# Binder contacts on an Actinomycetes McjB-domain protein

A phenylalanine that follows a pair of prolines in a loop is the landmark of this binding site. Nearby strands contribute valines and further phenylalanines, while an adjoining helical region supplies arginines. The target is a microcin J25-processing protein McjB C-terminal domain-containing protein from Actinomycetes, possibly a single domain of it, and the binder is a 64-residue miniprotein with two helices.

Target sequence: MSQVLPEIPTRTGLGGEIVMALALVSARILSRQSPRRLRRVLGRVAAGTRPASYAQAALARDQILTFSPRCRAGNTCLPRSIAVLLVCRARGIWPTLCVGVIATPPFRAHAWIEVDEQVVGEPVDSAFYRKFFSVPCGGSDGQVRYF

Starting binder: SEEEAKLRKKLKKMVDDYNAEQYAAIDEGKRTGDAEGSEKEMLRINEKYRPTIAEYLEVELPNQ

In silico complex, binder last:
Amino acid sequence: MSQVLPEIPTRTGLGGEIVMALALVSARILSRQSPRRLRRVLGRVAAGTRPASYAQAALARDQILTFSPRCRAGNTCLPRSIAVLLVCRARGIWPTLCVGVIATPPFRAHAWIEVDEQVVGEPVDSAFYRKFFSVPCGGSDGQVRYF
Amino acid sequence: SEEEAKLRKKLKKMVDDYNAEQYAAIDEGKRTGDAEGSEKEMLRINEKYRPTIAEYLEVELPNQ
């Protein structure tokens, strides 16, 4: 069964790995920027995309985590989220980037992605976090939402 | 940088104050048995500290 079909999709061959590598480099650069600049840039990158399904966002996240085990660390939530967004952007889709804090003390900063208000790839629901801003799938530039 | 370090110290103190108020709200809810009152107070504290949390995110998010 495990050898009936390739477990690595053909689209993640050389071309897919190049996209993920570029997304990871770009994500590391972007994650070091101020949140104001990050919001502005990602709001523009989200322009012209279609909403991702949960399955599409989860796949992109799984592919990033498989390709870069360093993104599995707890202190990589922002570059991980951005890398997933950029991979999704290359596929013409966009899940919602969310930034905020854990909703109970001790509060901590966190970044995650959502589809239809469901947290992608984490064992918590959205009520576990207090969202401060998000960058949803956008038609026009600058669709950052503040809460 | 020295300016960043000063800001981090200031924000740490403000975050400690926020956490202290939230723990107090939790403890009061336990003492009185009023879970709805405790939740309402915790939300009020979140709104009180909203500018603090926003500033904290501007500093701490790149470290995440």
């Amino acid at each position: 069964m495990s050898q009936v079909l390739p477990e690595i999709p053909t689209r993640t061959g050389l071309g897919g790995e190049i996209v993920m590598a570029l997304a990871l480099v770009s994500a590391r650069i972007l994650s070091r920027q101020s949140p104001r600049r990050l919001r502005r840039v990602l709001g523009r990158v989200a322009a012209g995309t279609r909403p991702a399904s949960y399955a599409q966002a989860a796949l992109a996240r799984d592919q990033i985590l498989t390709f870069s085990p360093r993104c599995r660390a707890g202190n990589t939530c922002l570059p991980r989220s951005i890398a997933v967004l950029l991979v999704c952007r290359a596929r013409g889709i966009w899940p919602t980037l969310c930034v905020g804090v854990i909703a109970t003390p001790p509060f901590r900063a966190h970044a995650w992605i959502e589809v239809d208000e469901q947290v992608v790839g984490e064992p918590v629901d959205s009520a576990f976090y207090r969202k401060f801003f998000s960058v949803p799938c956008g038609g026009s530039d600058g669709q950052v939402r503040y809460f | 940088s020295e300016e960043e370090a000063k800001l981090r110290k200031k924000l740490k103190k403000m975050v400690d104050d926020y956490n202290a108020e939230q723990y107090a709200a939790i403890d009061e809810g336990k003492r009185t048995g009023d879970a709805e009152g405790s939740e309402k107070e915790m939300l009020r504290i979140n709104e009180k500290y909203r500018p603090t949390i926003a500033e904290y995110l501007e500093v701490e998010l790149p470290n995440q």

All structures here are computed, and every effect on binding is judged from a predicted interface rather than measured. Each round makes substitutions in the parent sequence, meaning the best binder so far, and is compared with it.

## The hydrophobic face and the binder's C-terminus

Round 1 combines Q22E and I53D, and is predicted to weaken binding. In the parent, Gln22 of the first helix rests on target Pro105, and Ile53 of the second lies against the landmark, target Phe107, and Phe132. The variant has no reliable pose. Carboxylates probably suit these nonpolar surfaces poorly, although neither substitution is tested alone.

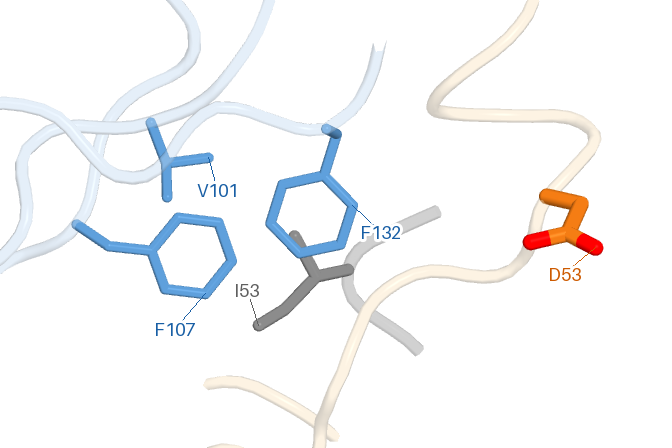
I53D overlaid on the parent pose near target Val101, Phe107 and Phe132, with the old side chain gray, the new one orange and target residues blue. The close-ups each come from a single predicted structure, whose polar contacts are dashed; the text follows the consensus of the predictions, so the two can differ.

Round 2, Y56N with Q64K, comes out behind in the prediction. Binder Tyr56 originally covers target Phe107 and Ala109, while the terminal Gln64 touches Ala109 and hydrogen-bonds, backbone to backbone, with target Thr76, Cys77 and Leu78. The variant cannot be placed confidently. Losing the aromatic ring or adding a charge at the terminus could be responsible.

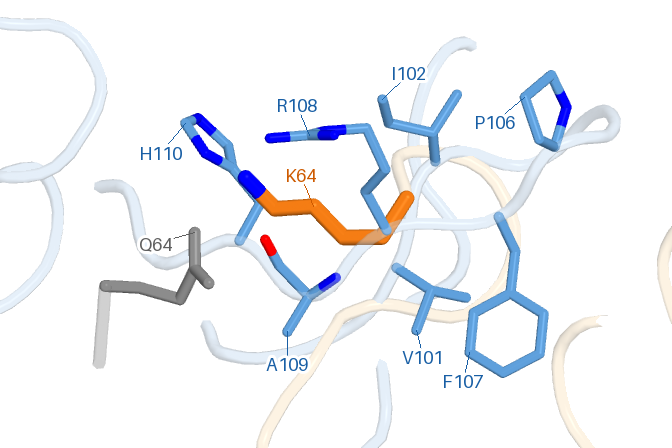
Q64K overlaid on the parent pose near target Phe107, Arg108, Ala109 and His110.

In round 3, L57A, the modelled interface deteriorates. Binder Leu57 sits among target Val99, Ala109 and Phe132, and with alanine the pose becomes uncertain. A lone methyl group is probably too small for this hydrophobic patch.

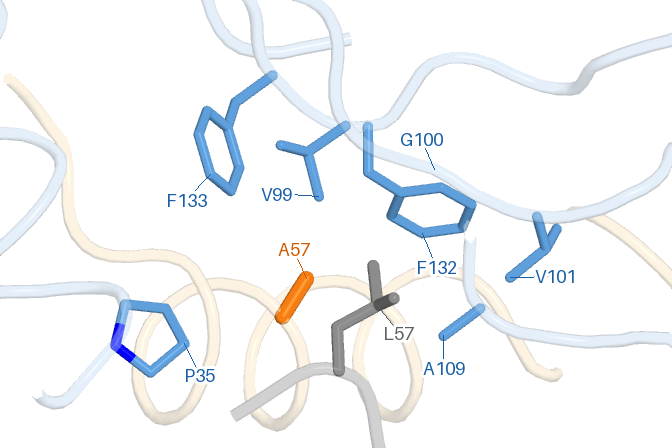
L57A overlaid on the parent pose among target Val99, Val101, Ala109 and Phe132.

Round 4 introduces E60V, and the predicted effect is positive. Glutamate and valine alike only graze target Ala109. Elsewhere, binder Met42 reaches target Thr104, Leu61 reaches target Phe133, and Asn63 forms a backbone hydrogen bond with target Ser31, while Tyr56 leaves Ala109. Removing a charge beside a nonpolar surface may let the second helix settle differently. Val60 joins the parent sequence.

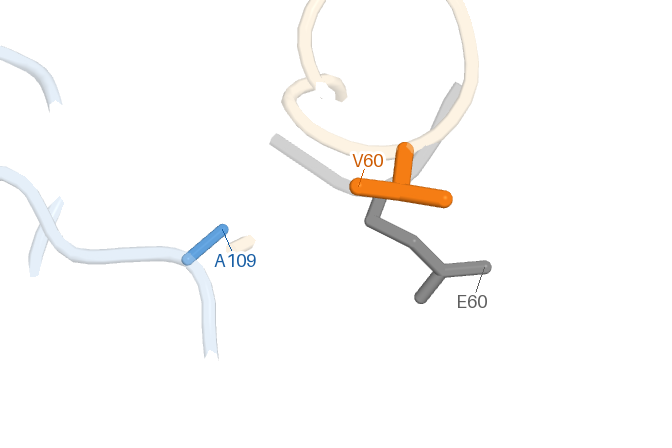
E60V beside target Ala109.

## The proline-rich loop and its surroundings

Round 5 pairs M14F with R31K and comes out far ahead in the prediction. Binder Phe14 lies against target Phe107, as methionine did, and neither arginine nor lysine at binder position 31 holds a steady contact. Binder Asn19 gains packing on target Pro106 and Leu43 on Arg130, while the bond to target Ser31 disappears. Contact between aromatic rings might help, but this round cannot assign the gain to either substitution. Both are carried forward.

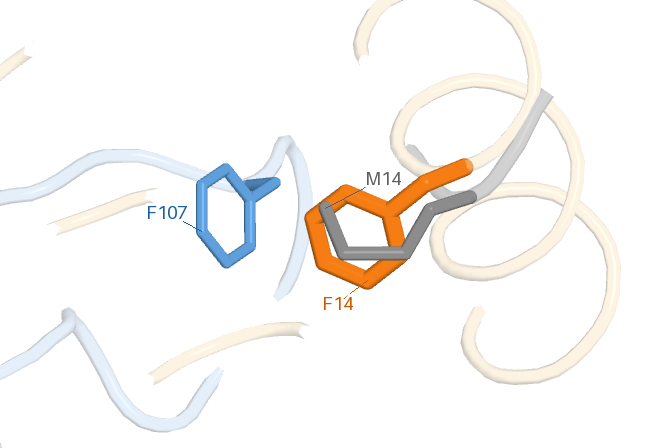
M14F beside target Phe107.

Round 6, F14A with N19R, is predicted to weaken binding greatly. In the parent, Phe14 meets target Phe107, while Asn19 rests on Pro106 and hydrogen-bonds to the Phe107 backbone. Both substitutions therefore alter contacts with the same loop, and no dependable pose results.

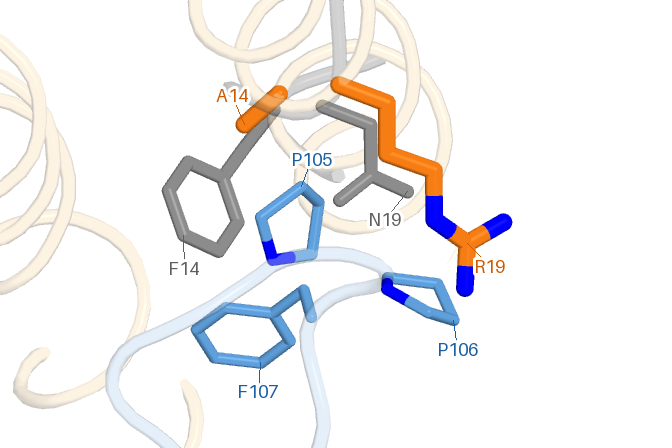
N19R and F14A overlaid on the parent pose at target Pro105, Pro106 and Phe107.

Round 7 makes N19K alone, and the predicted effect is strongly negative. The pose is again unresolved, even with Phe14 present. Asparagine's short amide presumably meets the target backbone at a distance and angle that the long, charged lysine and arginine cannot reproduce.

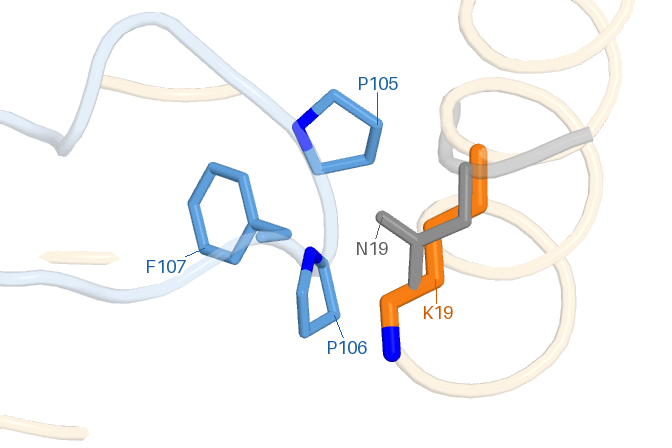
N19K overlaid on the parent pose at target Pro105, Pro106 and Phe107.

With M42Y and P62G in round 8, the modelled interface deteriorates sharply. Where binder Met42 touched target Thr104, tyrosine packs on Ala103 and hydrogen-bonds to its backbone. Gly62, however, loses proline's contacts with target Arg32 and Pro35. Binder Glu58 also loses its salt bridge to target Arg39, Ala54 leaves target Phe132, and Leu61 leaves target Pro35. New contacts from Leu57 to target Val99 and Leu61 to Ala109 apparently do not compensate. Flexible glycine may loosen the helix end, though the tyrosine could also contribute.

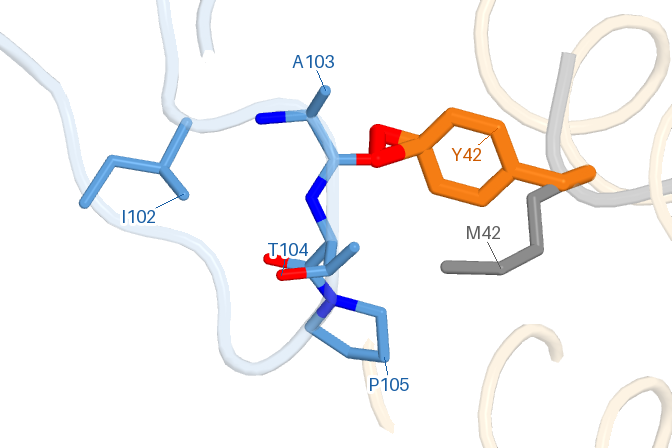
M42Y near target Ala103, Thr104 and Pro105.

Round 9, Y23M, falls far behind in the prediction. Methionine still touches target Pro105, as tyrosine did, but binder Asn19 no longer packs on Pro106. Aromatic rings stack well on proline, so tyrosine may seat this loop in a way that a flexible chain does not.

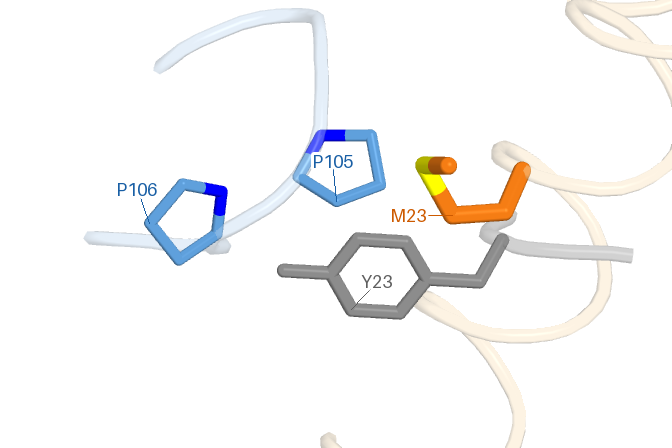
Y23M beside target Pro105 and Pro106.

## The strand surface around Phe132

Round 10 brings R50P and A54V, which together are predicted to weaken binding severely. The parent's Arg50 hydrogen-bonds to the backbones of target Lys131 and Phe147, and both Arg50 and Ala54 lie against Phe132. The variant yields no trustworthy pose. Proline cannot make those bonds and may distort the helix, while valine may crowd the target ring.

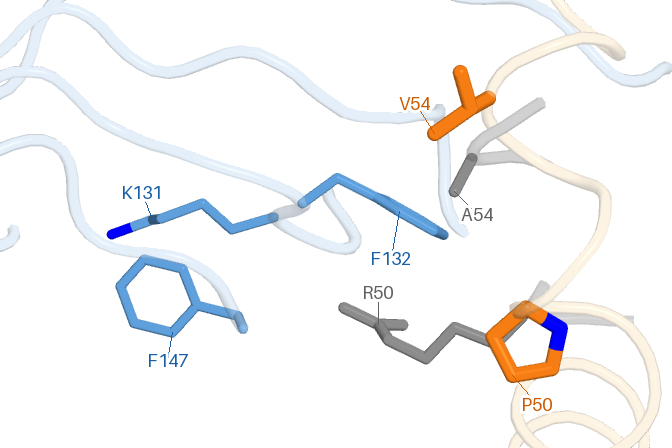
A54V and R50P overlaid on the parent pose near target Lys131, Phe132 and Phe147.

Round 11, N46F with N63Y, is predicted to strengthen binding. Binder Asn46 touched only target Arg130, whereas phenylalanine also reaches Phe132, plausibly extending the hydrophobic face. Tyr63 merely brushes target Arg32 and Asn75, where asparagine brushed Asn75 alone. Binder Leu43 loses contact with Arg130. Both substitutions enter the parent sequence.

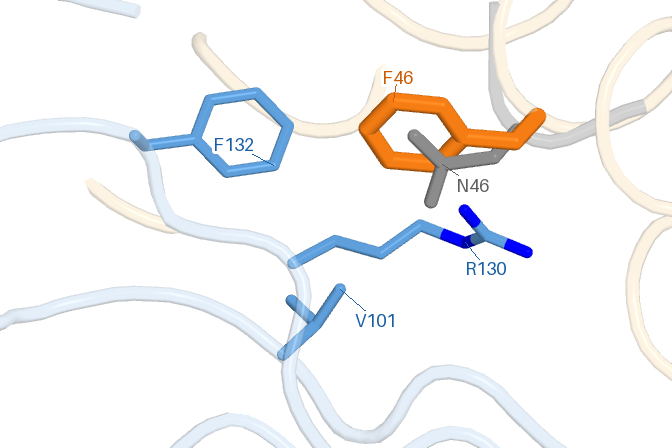
N46F near target Val101, Arg130 and Phe132.

Round 12 applies the reversions F14M and F46N, and the predicted effect is negative. Binder Met14 only skims target Phe107, and Asn46 keeps Arg130 but gives up Phe132. Binder Gln64 also loses its backbone bond to target Leu78. Either missing ring could account for this result.

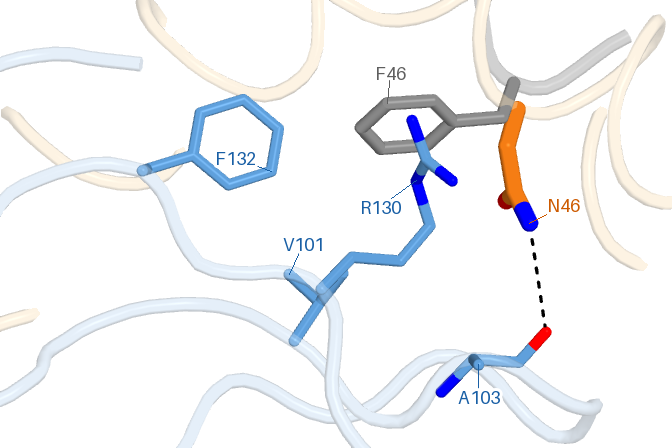
F46N near target Val101, Ala103, Arg130 and Phe132.

Round 13, L57V, leaves predicted binding about the same. Leucine in this parent contacts target Gly100, Val101, Ala109 and Phe132, whereas valine only grazes Val99 and Val101. Binder Ile53 gains contact with Val101, and the bond from Gln64 to target Leu78 is lost. Valine may keep enough bulk for a neighbor to compensate, which alanine apparently did not in the starting binder. Leu57 is retained.

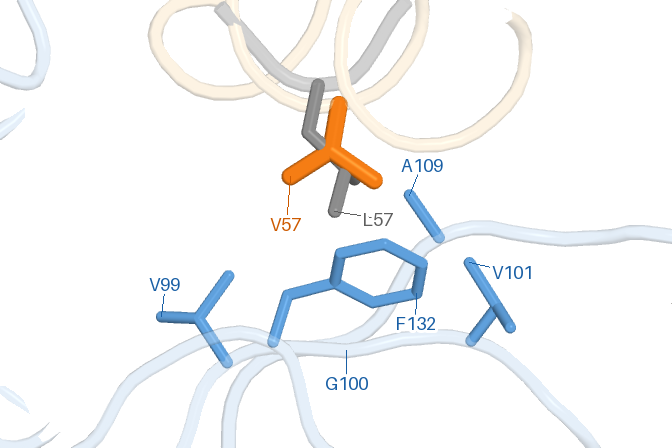
L57V among target Val99, Gly100, Val101, Ala109 and Phe132.

## The margins of the hydrophobic face

Round 14 tests F14M alone and comes out level in the prediction. Methionine makes lighter contact with target Phe107, while binder Asn19 now packs on that residue. This points to F46N as the main cause of the loss in round 12. It also cautions against crediting Phe14 with the large gain of round 5, which the contacts leave unexplained. The parent keeps Phe14.

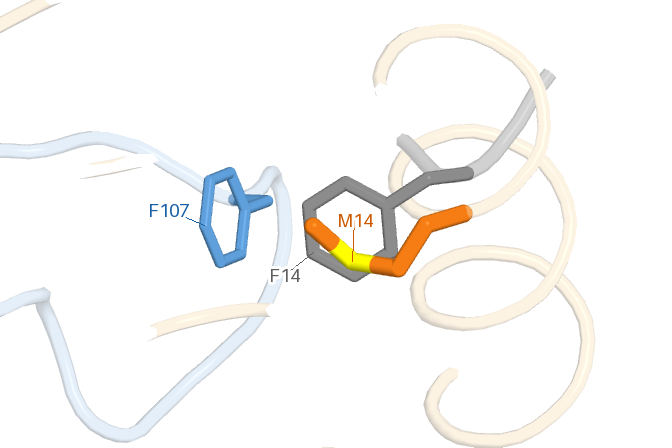
F14M beside target Phe107.

In round 15, R50W, the modelled interface deteriorates. Tryptophan preserves packing on target Phe132 but lacks arginine's hydrogen bond to the Phe147 backbone. Binder Glu39 gains a salt bridge with target Arg130, Leu43 packs on that arginine, and Phe46 reaches target Val101 as Leu57 leaves it. Since the proline variant also fell behind, position 50 seems to need arginine's polar reach as well as packing.

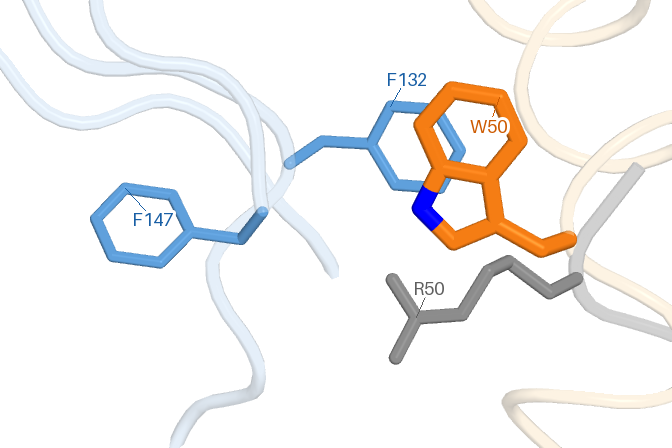
R50W near target Phe132 and Phe147.

Round 16, Y23A with Y63L, comes out behind in the prediction. Binder Ala23 hardly reaches target Pro105, and Leu63 loses tyrosine's light contacts with target Arg32 and Asn75. Binder Pro62 picks up target Gln33, but Gln64 loses its backbone bonds to target Thr76, Cys77 and Leu78. The result fits a preference for a ring at position 23, although the disturbed terminus may share responsibility.

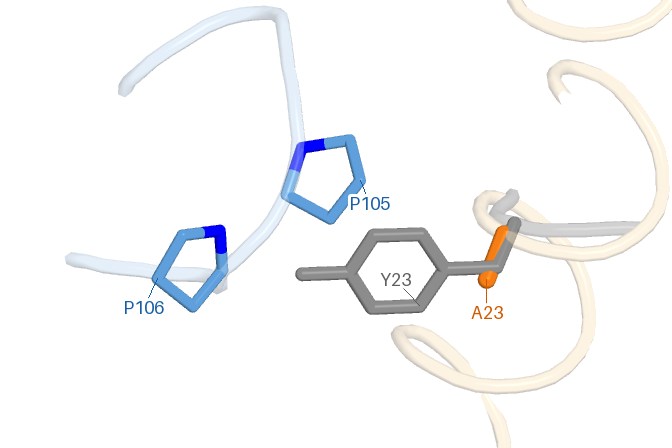
Y23A beside target Pro105 and Pro106.

Round 17 combines T52I and Y63N, with a neutral predicted effect. Neither threonine nor isoleucine at binder position 52 steadily touches the target, and Asn63 brushes target Asn75 without reaching Arg32. Tyr63 thus appears dispensable, further suggesting that Phe46 supplies the gain of round 11. The parent sequence is unchanged.

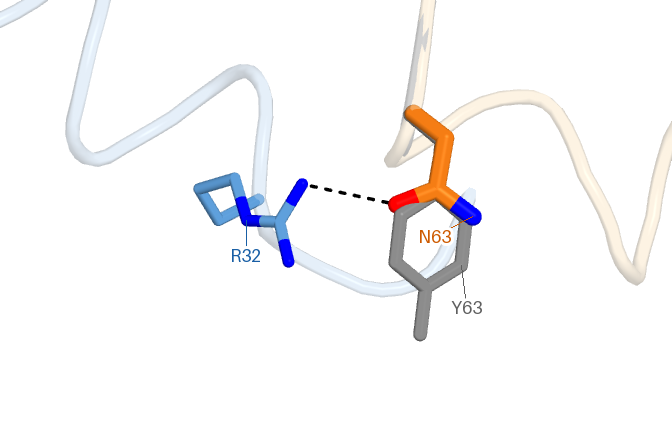
Y63N near target Arg32.

## What the target favors

The best design overall comes from round 11 and carries M14F, R31K, N46F, E60V and N63Y. It has a confidently modelled interface and is far ahead of the starting binder in the prediction.

Final binder: SEEEAKLRKKLKKFVDDYNAEQYAAIDEGKKTGDAEGSEKEMLRIFEKYRPTIAEYLEVVLPYQ

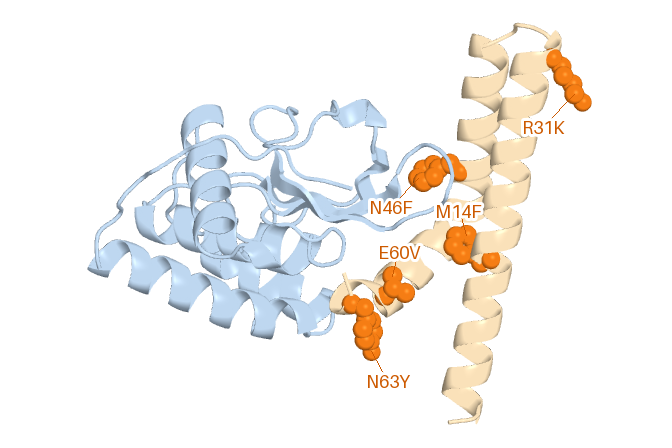
The final complex, with the target pale blue, the binder pale orange and side chains that differ from the start as orange spheres.

At the target's Pro105–Phe107 loop, the predictions favor a binder with an aromatic Tyr23 against proline and a short Asn19 bonded to the backbone. Binder Val15, Tyr18, Gln22 and Ile26 complete this face, and position 14 accepts phenylalanine or methionine.

Across the target's strands, they favor an aromatic Phe46, an Arg50 that both packs and hydrogen-bonds, and leucine or valine at binder position 57. Valine is preferred to glutamate at position 60. Binder Ile53, Ala54, Tyr56, Pro62 and Gln64 also make contacts worth preserving, although they are changed only in paired substitutions. Binder Leu61 and the salt bridge from Glu58 to target Arg39 persist in the final model but are not tested directly.

The predictions disfavor long cationic side chains at binder position 19, loss of the ring at 23, replacement of Arg50 and alanine at 57. With less certainty, they also argue against acids on the nonpolar face, proline in the middle of the second helix and glycine near its end.